The target is a DUF2442 domain-containing protein from Tistrella.

Target sequence (residues unprefixed): MVMGAPLPRLAEAEPLDGRRVRLLWMSGETAIVDLAPILASRRIYAPLLGNEALFRGLRIAEWGNAIQWDGDLEISAVWLHRAQCMSCN

Starting antibody Fv (heavy chain H:, light chain L:, each numbered sequentially): VH: QITLKESGPTLVKPTQTLTLTCTFSGFSLNPPLIAVSWIRQPPGKALEWLALIGFNDTKYNNPSLKSRLTVTKDTSKNQVVLTMTNMDPVDTATYYCARARVFRGLDYWGQGTLVTVSS VL: DIQMTQSPSSLSTSVGDRVTITCRASQGIKDFLAWYQQKPGKAPKLLIYQASSLQSGVASRFSGSGSGTDFTFTISSLQPEDVATYFCQQVSHAPYTFGQGTKLEIK

Predicted structure:
Amino acid sequence: MVMGAPLPRLAEAEPLDGRRVRLLWMSGETAIVDLAPILASRRIYAPLLGNEALFRGLRIAEWGNAIQWDGDLEISAVWLHRAQCMSCN
Amino acid sequence: QITLKESGPTLVKPTQTLTLTCTFSGFSLNPPLIAVSWIRQPPGKALEWLALIGFNDTKYNNPSLKSRLTVTKDTSKNQVVLTMTNMDPVDTATYYCARARVFRGLDYWGQGTLVTVSS
Amino acid sequence: DIQMTQSPSSLSTSVGDRVTITCRASQGIKDFLAWYQQKPGKAPKLLIYQASSLQSGVASRFSGSGSGTDFTFTISSLQPEDVATYFCQQVSHAPYTFGQGTKLEIK
Repeated sequence: MVMGAPLPRLAEAEPLDGRRVRLLWMSGETAIVDLAPILASRRIYAPLLGNEALFRGLRIAEWGNAIQWDGDLEISAVWLHRAQCMSCN
Repeated sequence: QITLKESGPTLVKPTQTLTLTCTFSGFSLNPPLIAVSWIRQPPGKALEWLALIGFNDTKYNNPSLKSRLTVTKDTSKNQVVLTMTNMDPVDTATYYCARARVFRGLDYWGQGTLVTVSS
Repeated sequence: DIQMTQSPSSLSTSVGDRVTITCRASQGIKDFLAWYQQKPGKAPKLLIYQASSLQSGVASRFSGSGSGTDFTFTISSLQPEDVATYFCQQVSHAPYTFGQGTKLEIK
């Protein structure tokens, strides 16, 4: 992170088919990110892969710094921001 | 039934500040993914997006108008207010407020109000 | 800012004809594109969102396609009530800019 640049913050998110999400950043930029790789990378996320209703219950954390689900599950906005650049390809 | 209505002055002198109120019913700005947007259209010309205000203090203004625009909301009154400073005859247009579905578009529009900026 | 360029700027065709209007974005916007119809003296009406999804209550003769930078709006068989100006709008990057419009008339 260069020169104390502000951390990315989420304004809105909505679930899509196939464990994808639409994101609106506080900057006004939108993105579509496939979360399946992130969800598969950690055992704690296994419920989000196996339970569609749980996945679709996502919400934005109070400060816009993560997407959260019931069961104390979350993915940080920083991780999501990096992931969207990888899926730009 | 979702409705929106613009209210405010229809005649403004150059350099004055325009204040328009959008009063809406049938939805709330408390939930995510719902917002109100302001759009204007000079007579016979294209639509110009001005601003959006939505969930959790999310605000976006058209940077071409710089600091002239302020948008605020009063969720308890179902109102959104647009303020535009230093009005000029080129700002003469019909001003609309509309419900925005984030990621989709503007699915319900007010009837619009013509604002004329003239001496 | 993302510029939205519509083509053609005006069009005159006959009832029953297929109408095609295009919209080009100055950079990629994925599927974040909407199409609107505006009749004289009226507010615009949303027809298509997310490039190809038909808004509820909109006739099935209207359709949209495309992704990235090039988008197409189609009326499969023009009806007299479709005389209007049509606008595209990108909703990918603020400011959420509109195209300049396409005025559709019947011969």

All structures and binding effects here are computed predictions, not experimental measurements.

Problem: What does H:L33N + L:Y96S do to the starting design?

Solution: Predicted binding is weaker, so the start remains the incumbent, the best design so far. H:L33 lies against E12 and E14, while L:Y96 hydrogen-bonds to the G28 backbone. The candidate cannot be placed reliably, leaving its own contacts unknown.

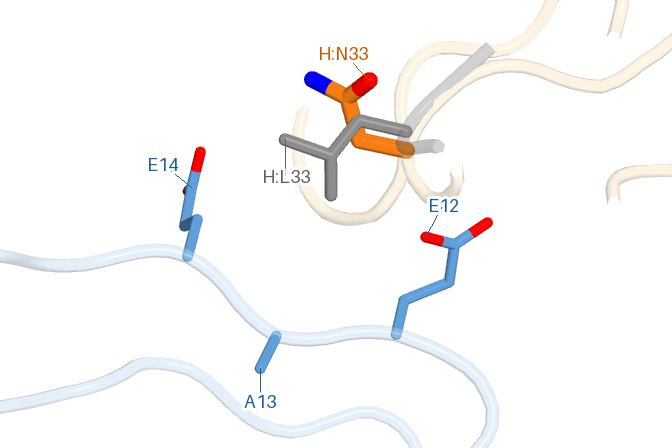
H:L33N overlaid on the earlier pose near E12 and E14, with the old side chain gray, the new one orange and target residues blue. Each close-up shows one of several predicted models, with close polar atoms joined by dashes; the text goes by what most predictions agree on, which may be fewer bonds.

Problem: How does H:Y60F + H:V102I fare?

Solution: Predicted binding is stronger, making this the incumbent. Without its hydroxyl, H:F60 loses a hydrogen bond to the W25 backbone but still covers L24, M26 and G28. H:I102 meets E12 and L24 as valine does. These contacts don't explain the gain.

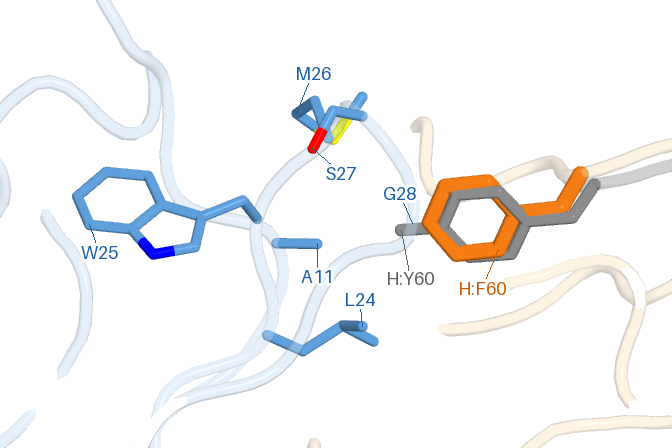
H:Y60F beside L24 through G28.

Problem: What about H:F55R + H:T58I + H:R104N + L:Y96R?

Solution: The set is computed to be favorable and is carried forward. In a shifted pose, H:R55 in CDR-H2 adds a salt bridge to acidic E12, and H:I58 reaches E12 as well as A11. H:N104 has no lasting contact, and L:R96 only grazes T30. Charge pairing plausibly helps, but no swap is isolated.

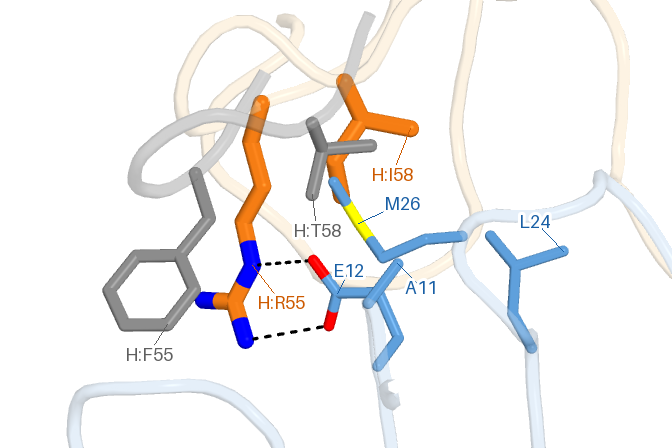
H:T58I and H:F55R near A11 and E12.

Problem: What follows from H:L33A + H:F60Y?

Solution: Binding is predicted to weaken. H:A33 gains a backbone hydrogen bond to E12 but gives up leucine's packing against E12, E14, R22 and L24. That loss may outweigh the bond H:Y60 restores to W25.

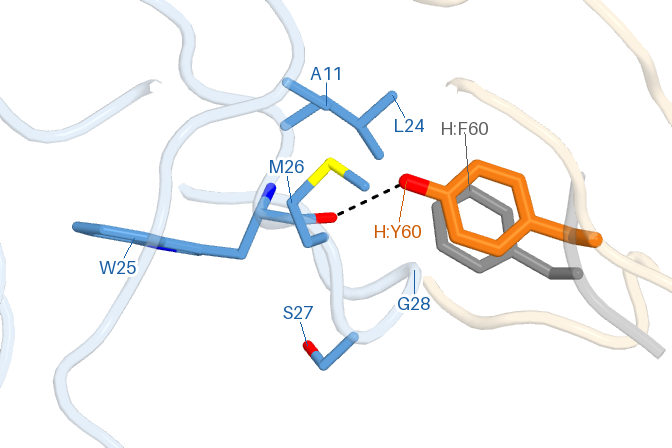
H:F60Y beside L24, W25 and M26.

Problem: How does H:I58F + H:F103V compare?

Solution: Predicted binding is much weaker. H:F103 in CDR-H3 spans the strand residues R22, L23, T30, A31 and I32, whereas the smaller valine reaches only R22 and T30. New contact between H:F58 and L24 apparently cannot compensate.

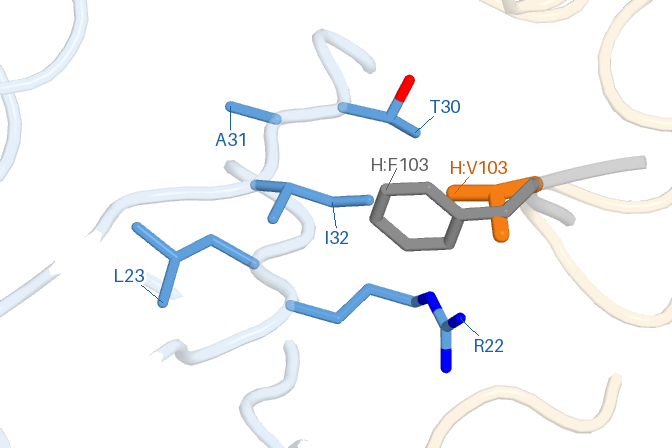
H:F103V with R22, L23 and T30 through I32.

Problem: What happens with H:F103M + L:S92I?

Solution: The pair is computed to be strongly unfavorable, and no dependable pose emerges. Methionine replaces a flat ring with a flexible chain, and isoleucine might crowd the spot where the L:S92 backbone hydrogen-bonds to T30.

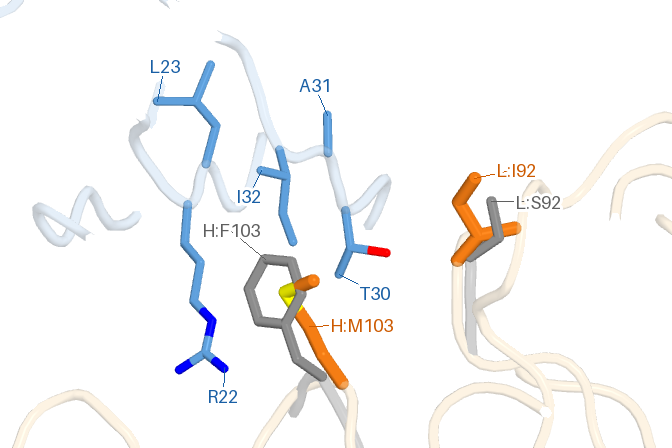
H:F103M and L:S92I overlaid on the earlier pose near R22 and T30.

Problem: Where does H:P32Y + H:F103R + L:F32N + L:S92Q land?

Solution: Far below the incumbent in predicted binding. Its placement is uncertain, but the swaps remove the H:F103 and L:F32 rings covering T30 through I32, and could put a positive charge beside R22.

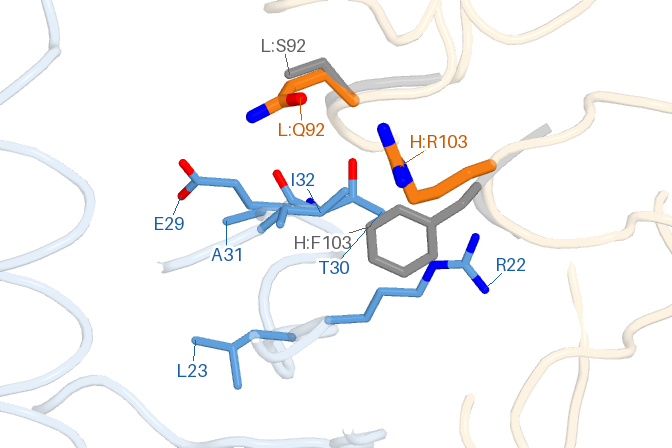
H:F103R and L:S92Q overlaid on the earlier pose near R22 and E29 through I32.

Problem: What is the effect of H:R55H + H:F60R?

Solution: Expected binding is much weaker, with no trustworthy pose. Mostly neutral histidine is unlikely to preserve the E12 salt bridge, and arginine may be a poor substitute for a ring against nonpolar L24 and M26.

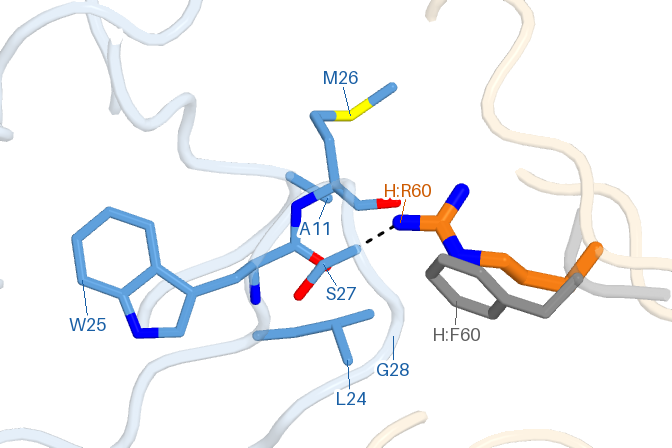
H:F60R near L24 through G28.

Problem: How about H:P32K + H:I58V + H:F60W + L:F32T?

Solution: This candidate is computed to be unfavorable. The pose moves, and H:W60 keeps the ring's contacts while bonding to the M26 backbone. However, the smaller H:V58 only skims A11 and M26, and L:T32 only skims R22 and T30, so thinner packing may be the cost.

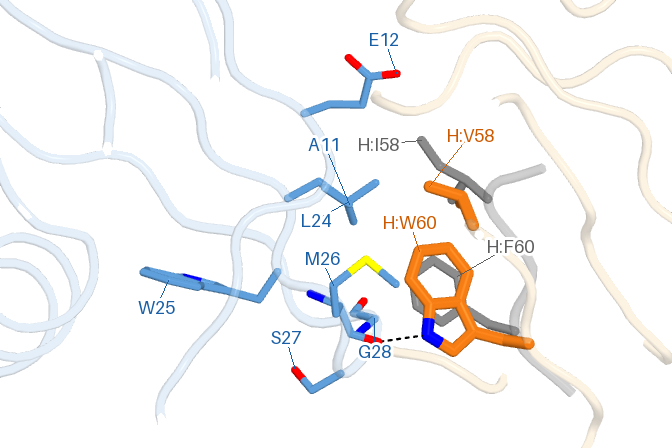
H:F60W and H:I58V near A11, E12 and M26.

Problem: What does H:F103Y + L:H93G change?

Solution: Predicted binding becomes much weaker. H:Y103 hydrogen-bonds to the L24 backbone but leaves A31 and I32, while L:G93 lacks the side chain that rests against E29. H:L33 and H:R55 lose packing too, suggesting that the new bond is a poor trade.

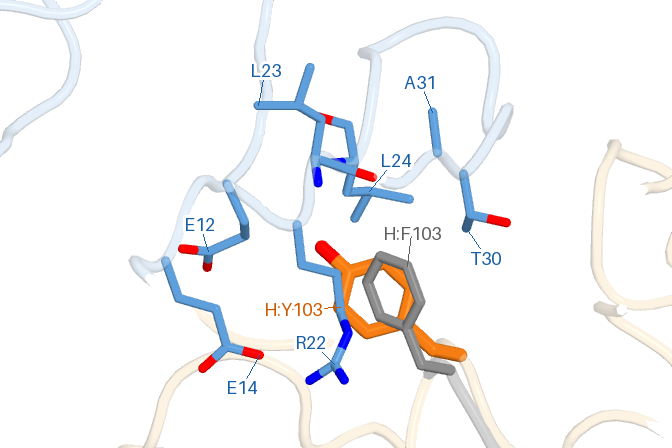
H:F103Y among R22, L24 and T30.

Problem: How does H:R55N + H:I58W + H:F103K + L:H93N perform?

Solution: It is computed to be highly unfavorable, and its contacts are unresolved. Losing the charge that pairs with E12 could matter, as could replacing the ring beside R22 with a positive lysine.

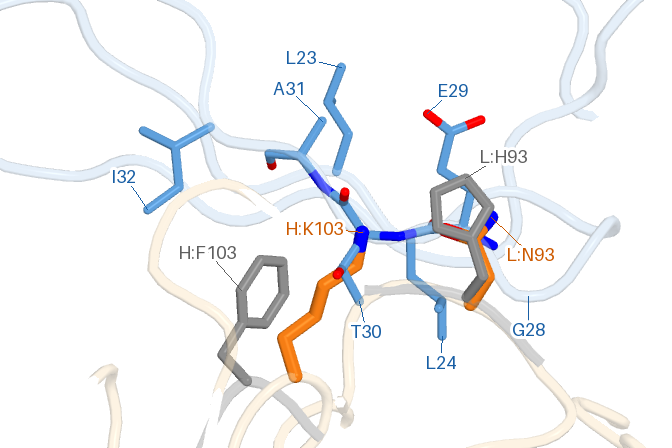
H:F103K and L:H93N overlaid on the earlier pose near L23, E29 and T30.

Problem: And H:N56A + H:F60T + H:F103Y + L:H93K?

Solution: Modelled binding is much weaker, without a reliable pose to explain it. Threonine probably covers less of L24 through G28 than H:F60 does, though any of the swaps could contribute.

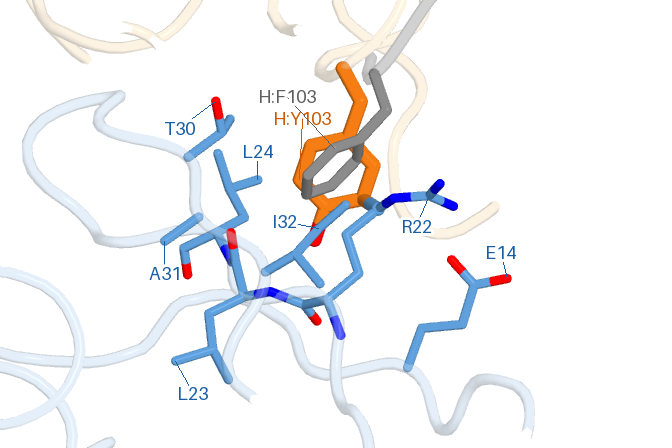
H:F103Y near R22, L24 and T30.

Problem: What comes of H:P32S + H:L33G + H:N56F + H:A100S?

Solution: The combination is computed to be very unfavorable. H:S32 and the H:G33 backbone hydrogen-bond to E12, but leucine's packing disappears, and neither H:F56 nor H:S100 steadily engages the target. Trading proline and leucine for serine and glycine may also loosen CDR-H1.

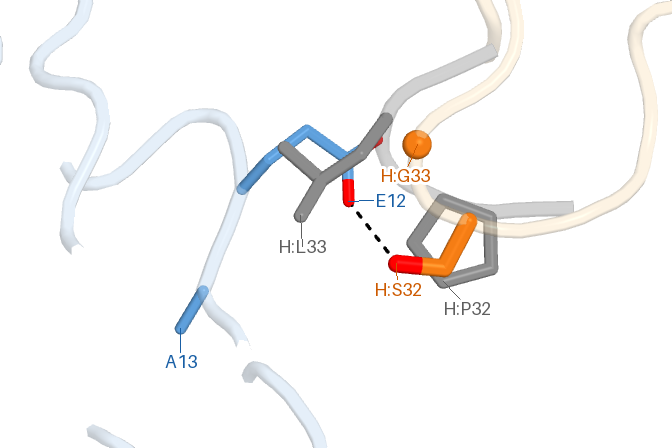
H:L33G and H:P32S near E12 and A13, with the old binder overlaid on the new pose.

Problem: What does H:F60Y + H:I102V do here?

Solution: Predicted binding is essentially unchanged, and the incumbent stays. H:Y60 regains its bond to W25, and H:V102 still touches L24. This undoes the pair adopted earlier, so that pair's advantage seems to depend on the surrounding residues.

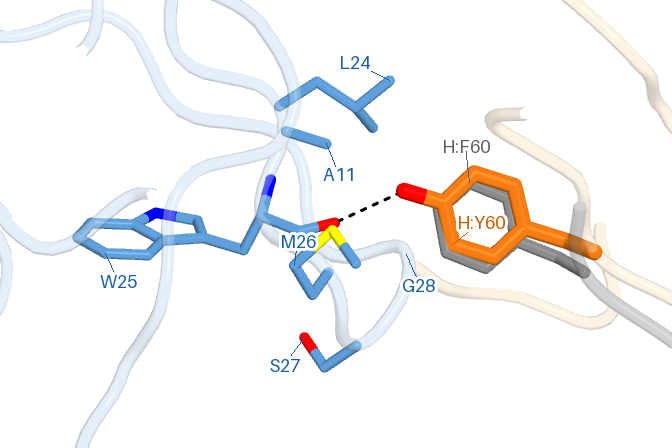
H:F60Y alongside L24, W25 and G28.

Problem: How does L:K30V + L:R96Y turn out?

Solution: Predicted binding is stronger, giving a new incumbent. L:Y96 hydrogen-bonds to the G28 backbone, whereas arginine only brushes T30, and L:V30 lightly touches I32. The pose adjusts, adding salt bridges from H:D57 to R9 and H:R101 to E14, although H:L33 leaves R22 and L24. The gain may therefore be spread across the interface.

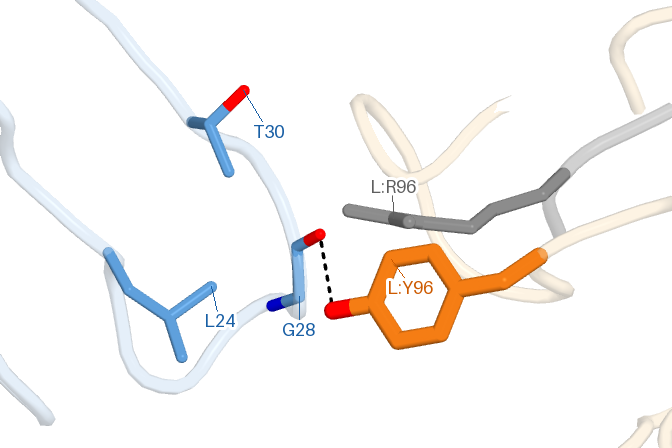
L:R96Y near L24, G28 and T30.

Problem: What results from H:N56H + L:S92T?

Solution: The pair is computed to be unfavorable. L:T92 retains serine's hydrogen bonds to T30, and H:H56 loses a faint contact with E62. Elsewhere, R22 trades a hydrogen bond with L:Q50 for a salt bridge with L:D31, and L:A94 loses packing against G28. No clear cause stands out.

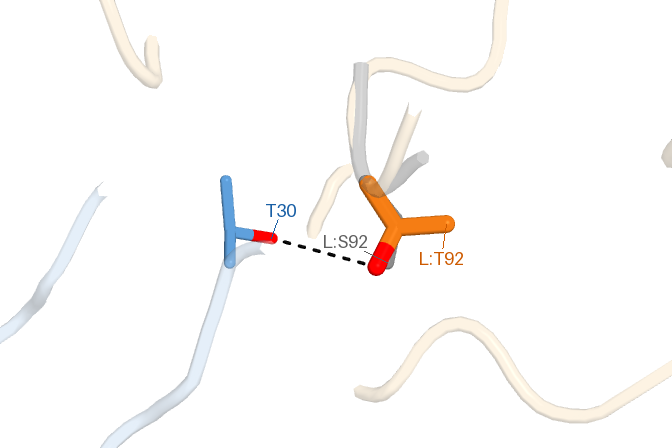
L:S92T beside T30.

Problem: Where does H:F60Y + L:Q50E stand?

Solution: Its predicted binding is much weaker. L:E50 turns glutamine's hydrogen bond with R22 into a salt bridge, and H:Y60 bonds to W25. Meanwhile, L:S92 loses a hydrogen bond to T30, H:F103 leaves A13, and L:A94 no longer packs against G28. These changes hardly explain so large a drop.

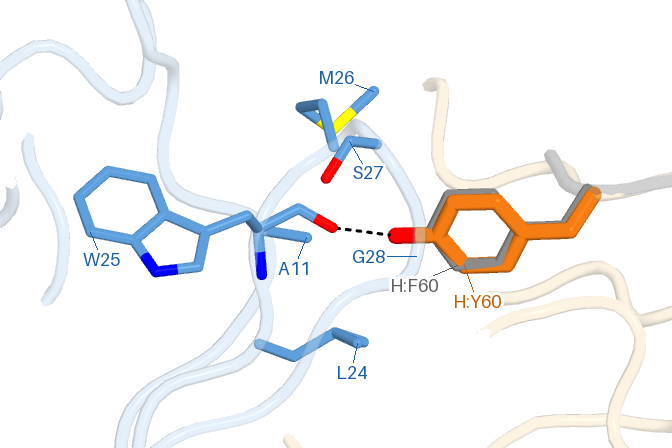
H:F60Y next to W25, M26 and S27.

The best design overall is the incumbent established by L:K30V + L:R96Y. It differs from the start by H:F55R + H:T58I + H:Y60F + H:V102I + H:R104N + L:K30V, and its predicted binding is much stronger, with a confidently modelled interface.

Final sequence: VH: QITLKESGPTLVKPTQTLTLTCTFSGFSLNPPLIAVSWIRQPPGKALEWLALIGRNDIKFNNPSLKSRLTVTKDTSKNQVVLTMTNMDPVDTATYYCARARIFNGLDYWGQGTLVTVSS VL: DIQMTQSPSSLSTSVGDRVTITCRASQGIVDFLAWYQQKPGKAPKLLIYQASSLQSGVASRFSGSGSGTDFTFTISSLQPEDVATYFCQQVSHAPYTFGQGTKLEIK

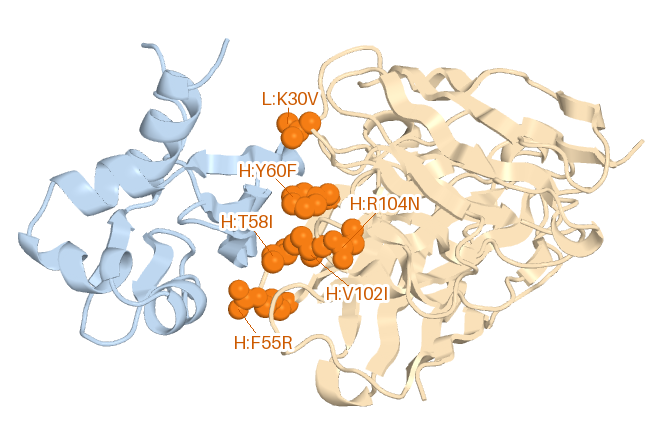
The final complex, with the target pale blue, the binder pale orange and side chains that differ from the start as orange spheres.

Against this target, the predictions favor nonpolar coverage of the strands and the adjoining loop. That means phenylalanine at H:103 over R22, L23, L24 and T30, an aromatic L:F32 beside I32, and a ring at H:60, with phenylalanine the best supported. Aliphatic H:L33, H:I58 and H:I102 fill in around E12.

Around that packing, they favor complementary charges: H:R55 for E12, H:R101 for E14 and H:D57 for R9. CDR-L3 supplies hydrogen bonds from L:S92 to T30 and from L:A94 and L:Y96 to G28, with L:H93 against E29.

They argue against replacing H:F103 or shrinking H:L33 and L:F32, although those swaps always come with others. An added hydrogen bond or salt bridge is no guarantee of stronger predicted binding, especially when packing is lost elsewhere.